# Designing a minibinder against a HicB family antitoxin

The target was a HicB family antitoxin from Eggerthella: MSEAGRSNMLSYRGYSTFVRYDTASGRLYGKLEGVRAYVDYELDDRYGSVEEAFREAVDDYLAYCEDAGIVPEKPYSGKFNVRVTPTLHAAAAAKADREGTTLNNVVKEALAAYV

The starting design was a 93-residue minibinder: MREIVEKLFNPNSSPEEIREALEEAREVLKEAYKDRPEEFEEIMRGVEGIGVLRLRPDRPLRIIVRKKGIIFIKRWRAPTEEGLQEALQFILQ

Co-folded model of the target and the binder:
């Protein structure tokens, strides 16, 4: 697990965020990640921490969905289906075998390098 | 727009008063687009609803808009006319 990735990332009730810092104002802020909905938060003097502001934003989103009869979005799971050519599939499988890893890991590392 | 903000932030406002205040806010935005009425109509065509979360007096007010199937819950940074205008412009543009 990357120490750098954890320094600005928070999770709560299945939702996550990357905390941002505004150098002009000195404010900590962010939004819920991995969902289509836009739900933001910002640390101010009503909160003891930016974590508290983030947790309230998640709670507010879920409460609104319940009141409105809307099923809350689940963040991207990291699991999805792709279709590739048989030749590419075989090449990726061969690479996994050579490196002692899984096909899934080969695809994961390729995506990480490309995006 | 000051009267609108006062109604939205008043913890004793009824649901009807909140609805009226939001309709008044819509009219203010419509006036701001008076030179571009077709643009305003196109923007509003995608809006499925506008509301607010009523929080305790010590909590921030949030503006909720559903637009083209997407939920926007924008923190109202300040209980001022400028804060309301910023939140609505962010969501509607």
């Amino acid at each position: 697990m990357s120490e750098a990735g954890r320094s600005n990332m928070l999770s709560y009730r299945g939702y996550s965020t990357f905390v941002r810092y505004d150098t002009a104002s000195g404010r900590l802020y962010g939004k819920l990640e991995g969902v289509r909905a836009y739900v933001d938060y910002e640390l101010d003097d009503r909160y003891g921490s930016v974590e508290e502001a983030f947790r309230e934003a998640v709670d507010d989103y879920l409460a609104y969905c319940e009141d409105a009869g809307i099923v809350p979005e689940k963040p991207y799971s990291g699991k999805f289906n792709v279709r590739v050519t048989p030749t590419l599939h075989a090449a990726a499988a061969a690479k996994a075998d050579r490196e002692g890893t899984t096909l899934n890991n080969v695809v994961k590392e390729a995506l990480a390098a490309y995006v | 727009m000051r009267e609108i903000v006062e109604k939205l932030f008043n913890p004793n406002s009824s649901p009807e008063e909140i609805r009226e205040a939001l309709e008044e806010a819509r009219e203010v935005l419509k006036e701001a687009y008076k030179d571009r009425p077709e643009e305003f109509e196109e923007i509003m065509r995608g809006v499925e609803g506008i509301g607010v979360l009523r929080l305790r007096p010590d909590r921030p007010l949030r503006i909720i808009v559903r637009k083209k199937g997407i939920i926007f819950i924008k923190r109202w940074r300040a209980p001022t006319e400028e804060g309301l205008q910023e939140a609505l412009q962010f969501i509607l543009q």

The site comprised a target strand from Y38 to E42, its flanking loops, and a helical surface bearing acidic E52, E56 and D60 and aromatic Y61 and Y64. The binder's third strand paired with the target strand through backbone hydrogen bonds. All structures were predicted, and every verdict on binding was computed from them rather than measured.

Each design was compared with its parent, the best design up to that point, and its substitutions were carried forward only if it became the new parent.

## The target helix and the paired strands

Our calculations indicated that R62→I with F90→N strongly disfavored complex formation. Binder R62 had formed salt bridges with target D40 and D60 and a hydrogen bond to the D40 backbone, while binder F90 had rested against target Y38. Isoleucine cannot supply those polar interactions, a plausible cost, although the variant could not be placed reliably on the target.

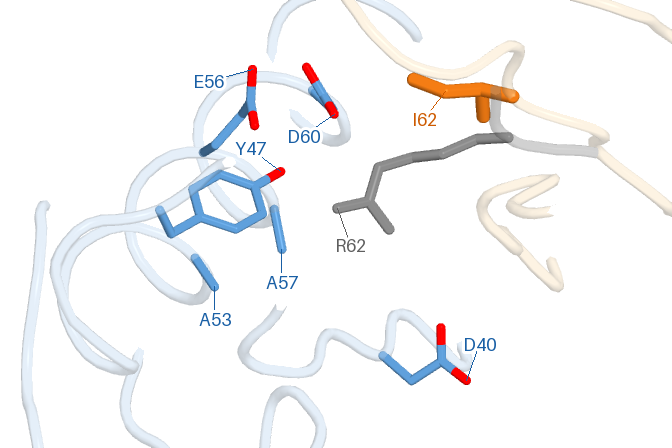
R62→I near target D40 and D60, with the old side chain gray, the new one orange and target residues blue. Here and below, any dashes link polar atoms that lie close in one sampled model; a bond that most other predictions lack is treated as absent in the text.

The L53→V and F90→H variant was expected to bind less tightly than the parent. Binder L53 had touched target D60, and binder F90 target Y38. Smaller side chains may have covered these residues less well, but the new arrangement was uncertain.

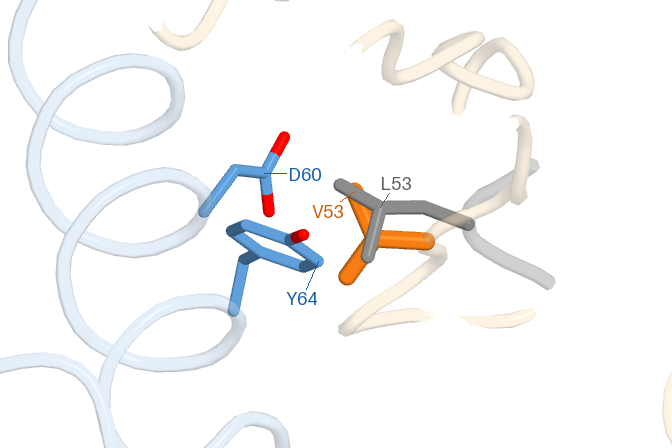
L53→V beside target D60 and Y64.

The R62→Y and I73→R variant looked like a far worse binder in the predictions. Binder I73 had nestled among target V39, Y61 and Y64. No dependable complex emerged, but putting a charge in that hydrophobic patch and removing the salt bridges of binder R62 could both have hurt.

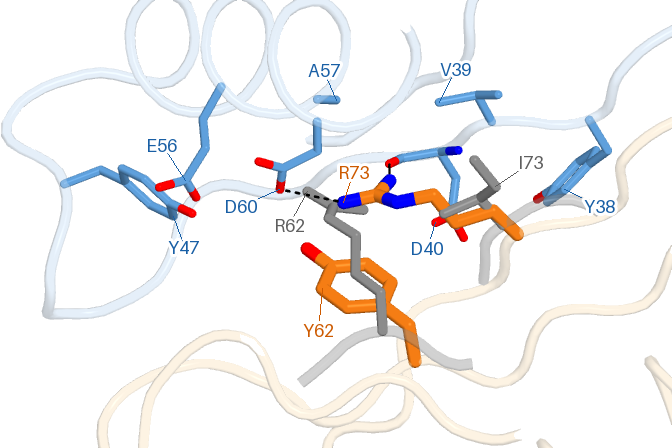
I73→R and R62→Y with target Y38, V39, D40 and D60.

Our calculations indicated that P60→F with I64→M disfavored binding. Binder P60 had lain against target R46 and Y47, and binder I64 against target Y64. Losing proline's rigidity may have loosened the binder loop, though the model was too uncertain to show this.

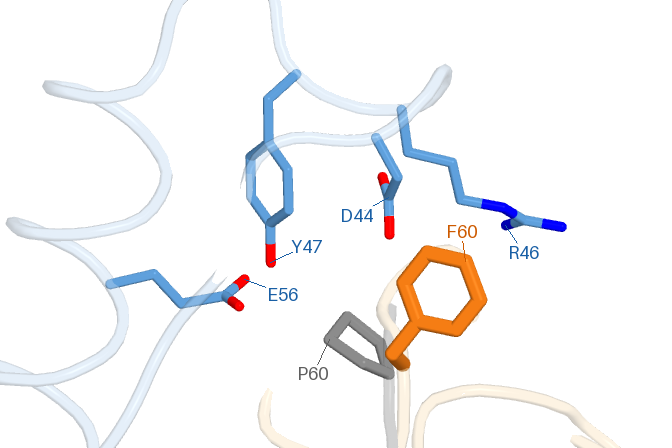
P60→F near target R46 and Y47.

The I71→P and W76→I variant was predicted to bind more tightly, and it became the parent. Binder P71 kept the backbone hydrogen bond to target Y38 and the contact with Y64, while exchanging target I70 for A37. Binder position 76 made no lasting contact before or after. Proline may have steadied the local backbone, but the contacts did not reveal which substitution helped.

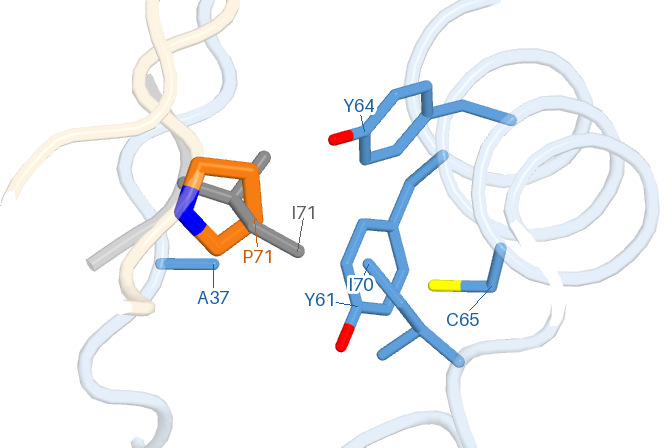
I71→P among target A37, Y64 and I70.

## Around target D40 and E42

In the models, the R62→L and R75→H variant looked like a much poorer binder than its parent. There, binder R62 had paired with target E56 and D60, and binder R75 with target E42 and D44. The variant's placement was unresolved, but removing two positive charges probably left this acidic surface poorly matched.

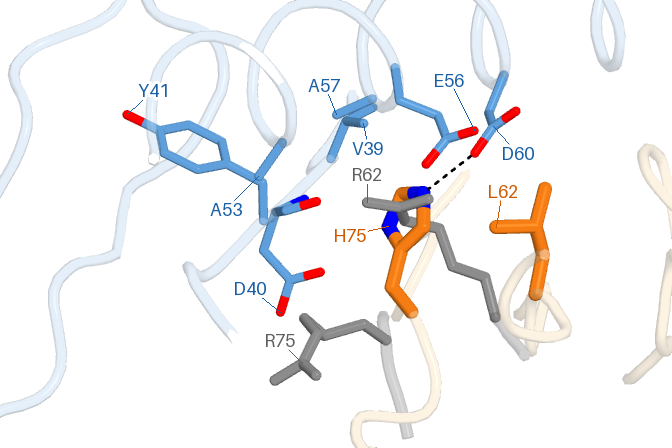
R75→H and R62→L with target D40, Y41, E56 and D60.

By our calculations, R62→N with K74→Q strongly disfavored complex formation. Binder K74 had formed a salt bridge with target D40, complementing those of binder R62. Neutral amides can form hydrogen bonds but not ion pairs, which may explain the loss; no trustworthy structure showed their contacts.

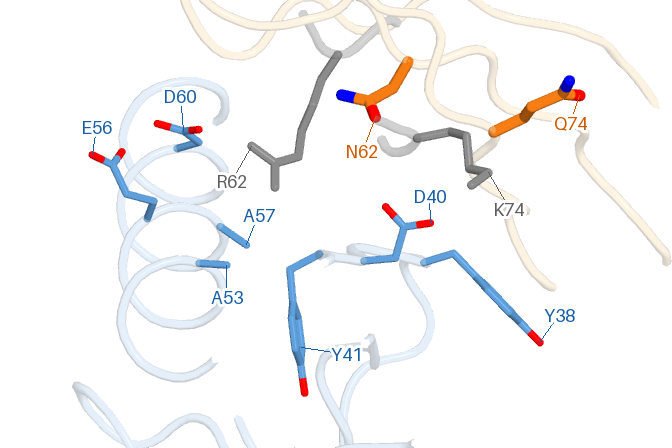
R62→N and K74→Q near target D40, E56 and D60.

The R75→H and R77→K variant was expected to bind less tightly. Binder H75 made hydrogen bonds to target D40 and E42 but lacked arginine's salt bridges to E42 and D44. Binder position 77 also lost its bridge to target E42, and the lysine sat near positively charged target R27. The new hydrogen bonds apparently could not offset the poorer charge pairing.

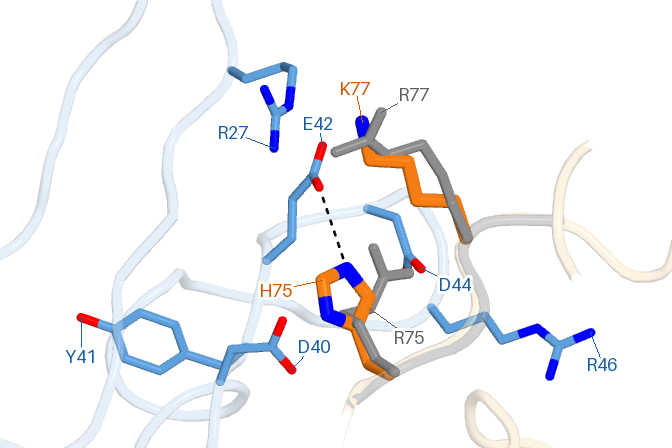
R75→H and R77→K with target R27, D40, E42 and D44.

## The acidic helix face and target Y38

The L53→F and R56→S variant looked like a worse binder in the predictions. Binder F53 retained contact with target D60 and reached A63. However, binder R56 had formed salt bridges with target E56, D59 and D60, whereas serine made no persistent contact. The lost charge may have outweighed the added packing.

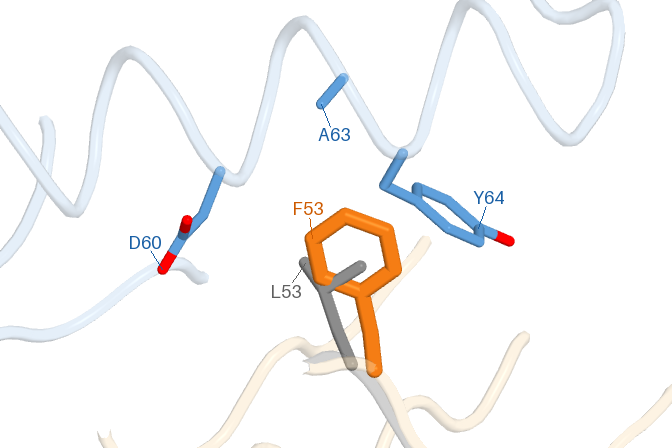
L53→F beside target D60, A63 and Y64.

Our calculations indicated that R56→Y with F90→W was roughly neutral toward binding, so the parent stayed. Binder Y56 only grazed target E56, and binder W90 leaned on target Y38 as phenylalanine had. Either the salt bridges of binder R56 were dispensable, which would qualify the previous explanation, or the new aromatic rings compensated.

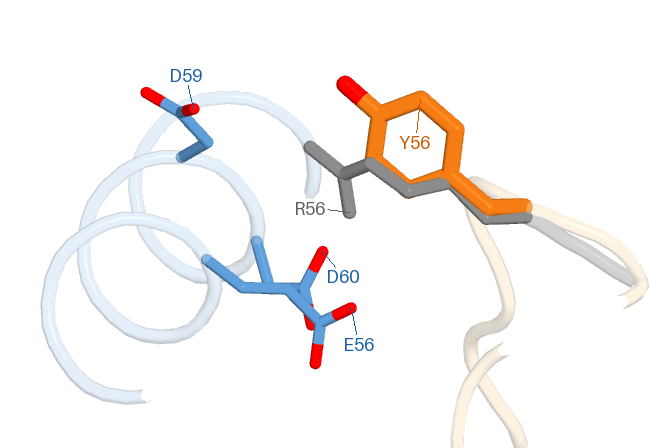
R56→Y near target E56, D59 and D60.

The R59→H and F72→H variant was predicted to bind more tightly and became the parent. Binder H59 traded salt bridges with target E52 and E56 for a hydrogen bond to E56. Binder H72 still touched target Y38, and added contact with A37 and a hydrogen bond to the Y38 backbone, while binder P71 lost its own bond to that backbone. A polar ring may have suited this strand edge, though neither substitution was tested alone.

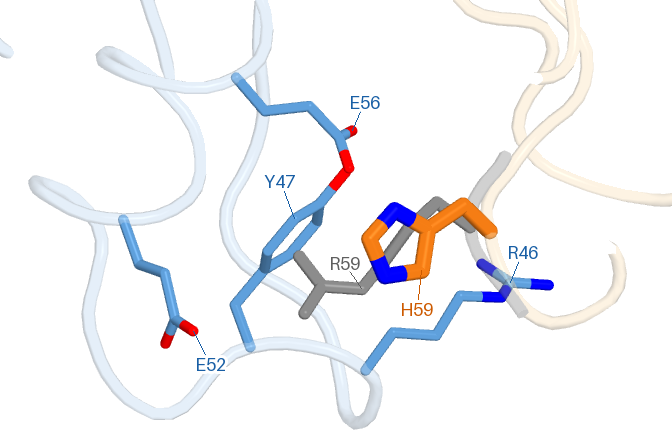
R59→H with target Y47, E52 and E56.

## Along the binder's third strand

The H59→R and I73→M variant looked like a better binder in the models and was carried forward as the parent. Binder R59 recovered its salt bridges to target E52 and E56. Binder M73 preserved the strand pairing and the contacts with target V39 and Y61, and also reached Y64, which isoleucine had not touched in the preceding parent. Methionine's longer, flexible chain may have filled the patch better, although the restored charge could also have contributed.

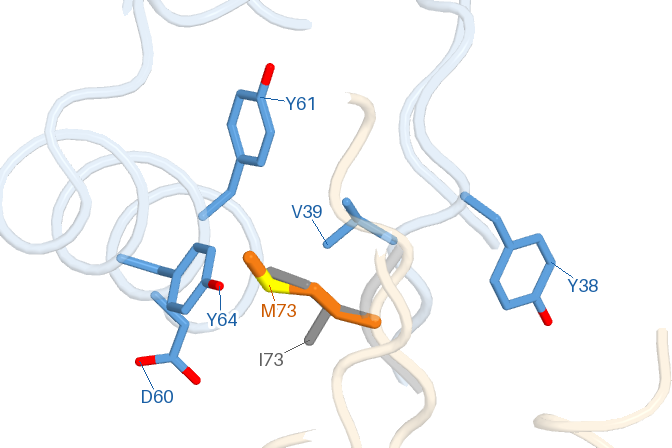
I73→M among target V39, Y61 and Y64.

Our calculations indicated that H72→V with R75→T disfavored complex formation. Binder V72 still met target Y38 but lost histidine's hydrogen bond and its contact with target A37. Binder T75 bonded to target D40 but gave up the salt bridges to E42 and D44. Both short side chains seemingly engaged too little of the target.

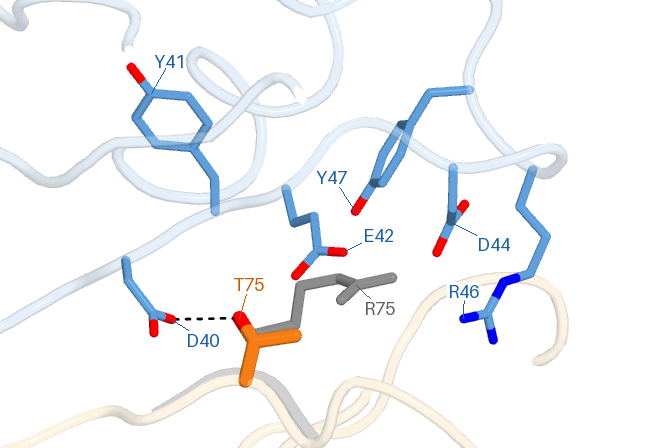
R75→T near target D40, E42 and D44.

The R66→H and P71→N variant was expected to bind far less tightly. Binder R66 had merely brushed target Y64 and I70, and histidine made no stable contact. Binder N71 touched target Y64 just as proline had. These modest changes did not explain so large a decline.

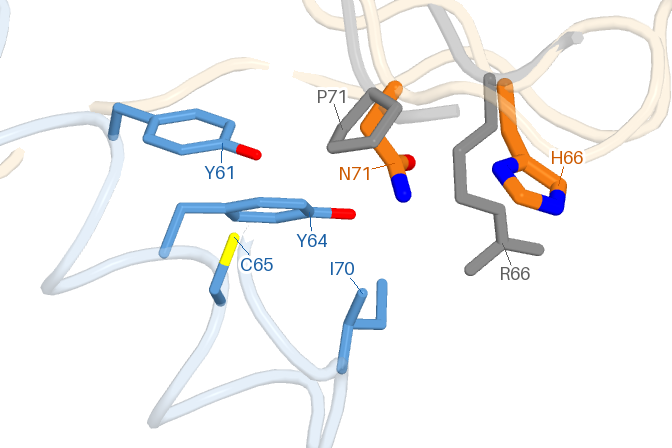
P71→N and R66→H with target Y64 and I70.

The R62→T and P71→A variant looked like a much worse binder in the predictions. Binder A71 stayed against target Y64, but binder T62 scarcely reached target D60 and lost arginine's bonds to D40 and D60. Binder R75 now paired with target D60 and no longer rested on Y41 and E42, suggesting that it covered the vacancy at the expense of its own site.

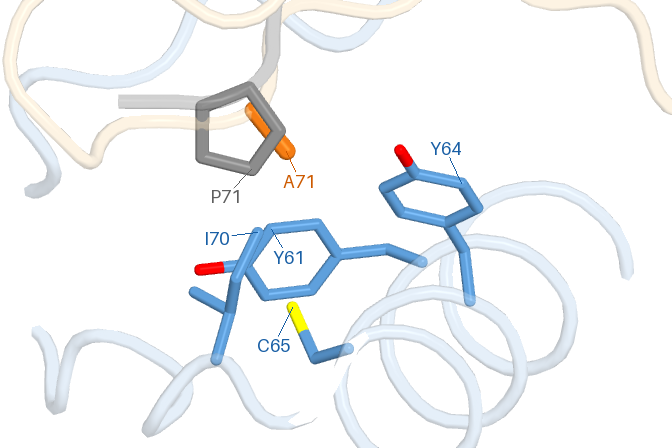
P71→A beside target Y61, Y64 and I70.

Our calculations indicated that M73→I with R75→L disfavored binding. The backbone hydrogen bonds survived at both positions, but binder I73 lost contact with target Y64, and binder L75 touched target E42 without salt bridges to it or D44. Strand pairing alone was apparently not enough to match the parent.

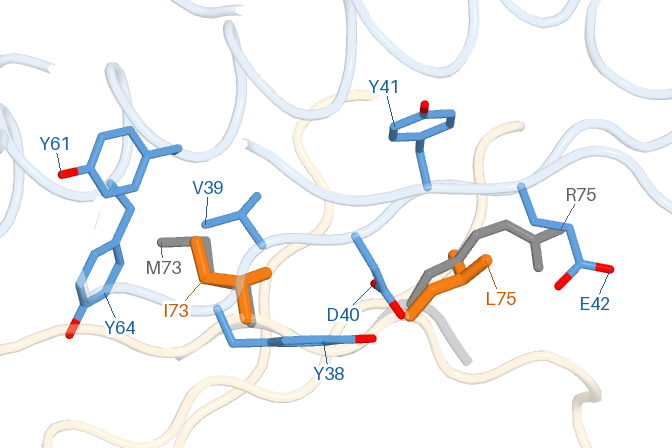
M73→I and R75→L with target Y38, D40, E42 and Y64.

## The whole interface

The best design carried I71→P, F72→H, I73→M and W76→I, and was predicted to bind far better than the starting design.

Its sequence was: MREIVEKLFNPNSSPEEIREALEEAREVLKEAYKDRPEEFEEIMRGVEGIGVLRLRPDRPLRIIVRKKGIPHMKRIRAPTEEGLQEALQFILQ

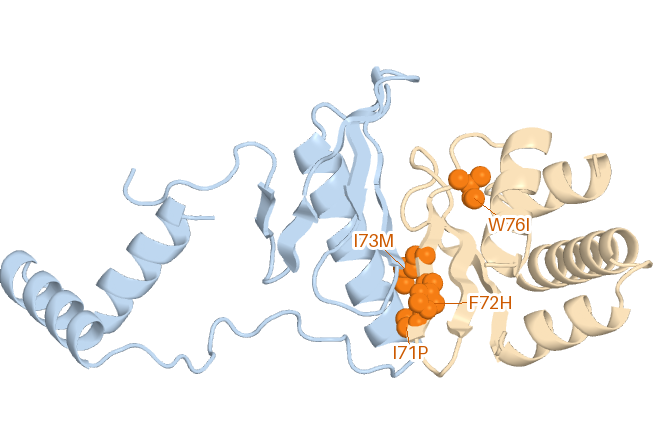
The final complex, with the target pale blue, the binder pale orange and side chains that differ from the start as orange spheres.

Because substitutions came in pairs, the preferences of single positions remained inferences. The predictions favored a binder strand paired with target Y38 and D40, carrying proline at 71, a hydrogen-bonding ring at 72, and a flexible hydrophobic side chain at 73 against target V39, Y61 and Y64. A large aromatic residue at binder position 90 appeared to suit target Y38.

Around that strand, the predictions favored long, positive side chains, above all binder R62 facing target D40 and D60, and binder R75 facing target E42 and D44. Binder positions 56 and 59 seemed more forgiving. The models argued against replacing R62 or R75 with shorter or neutral residues, putting a charge at binder position 73, or relying on backbone pairing while the target's acidic side chains went unpartnered.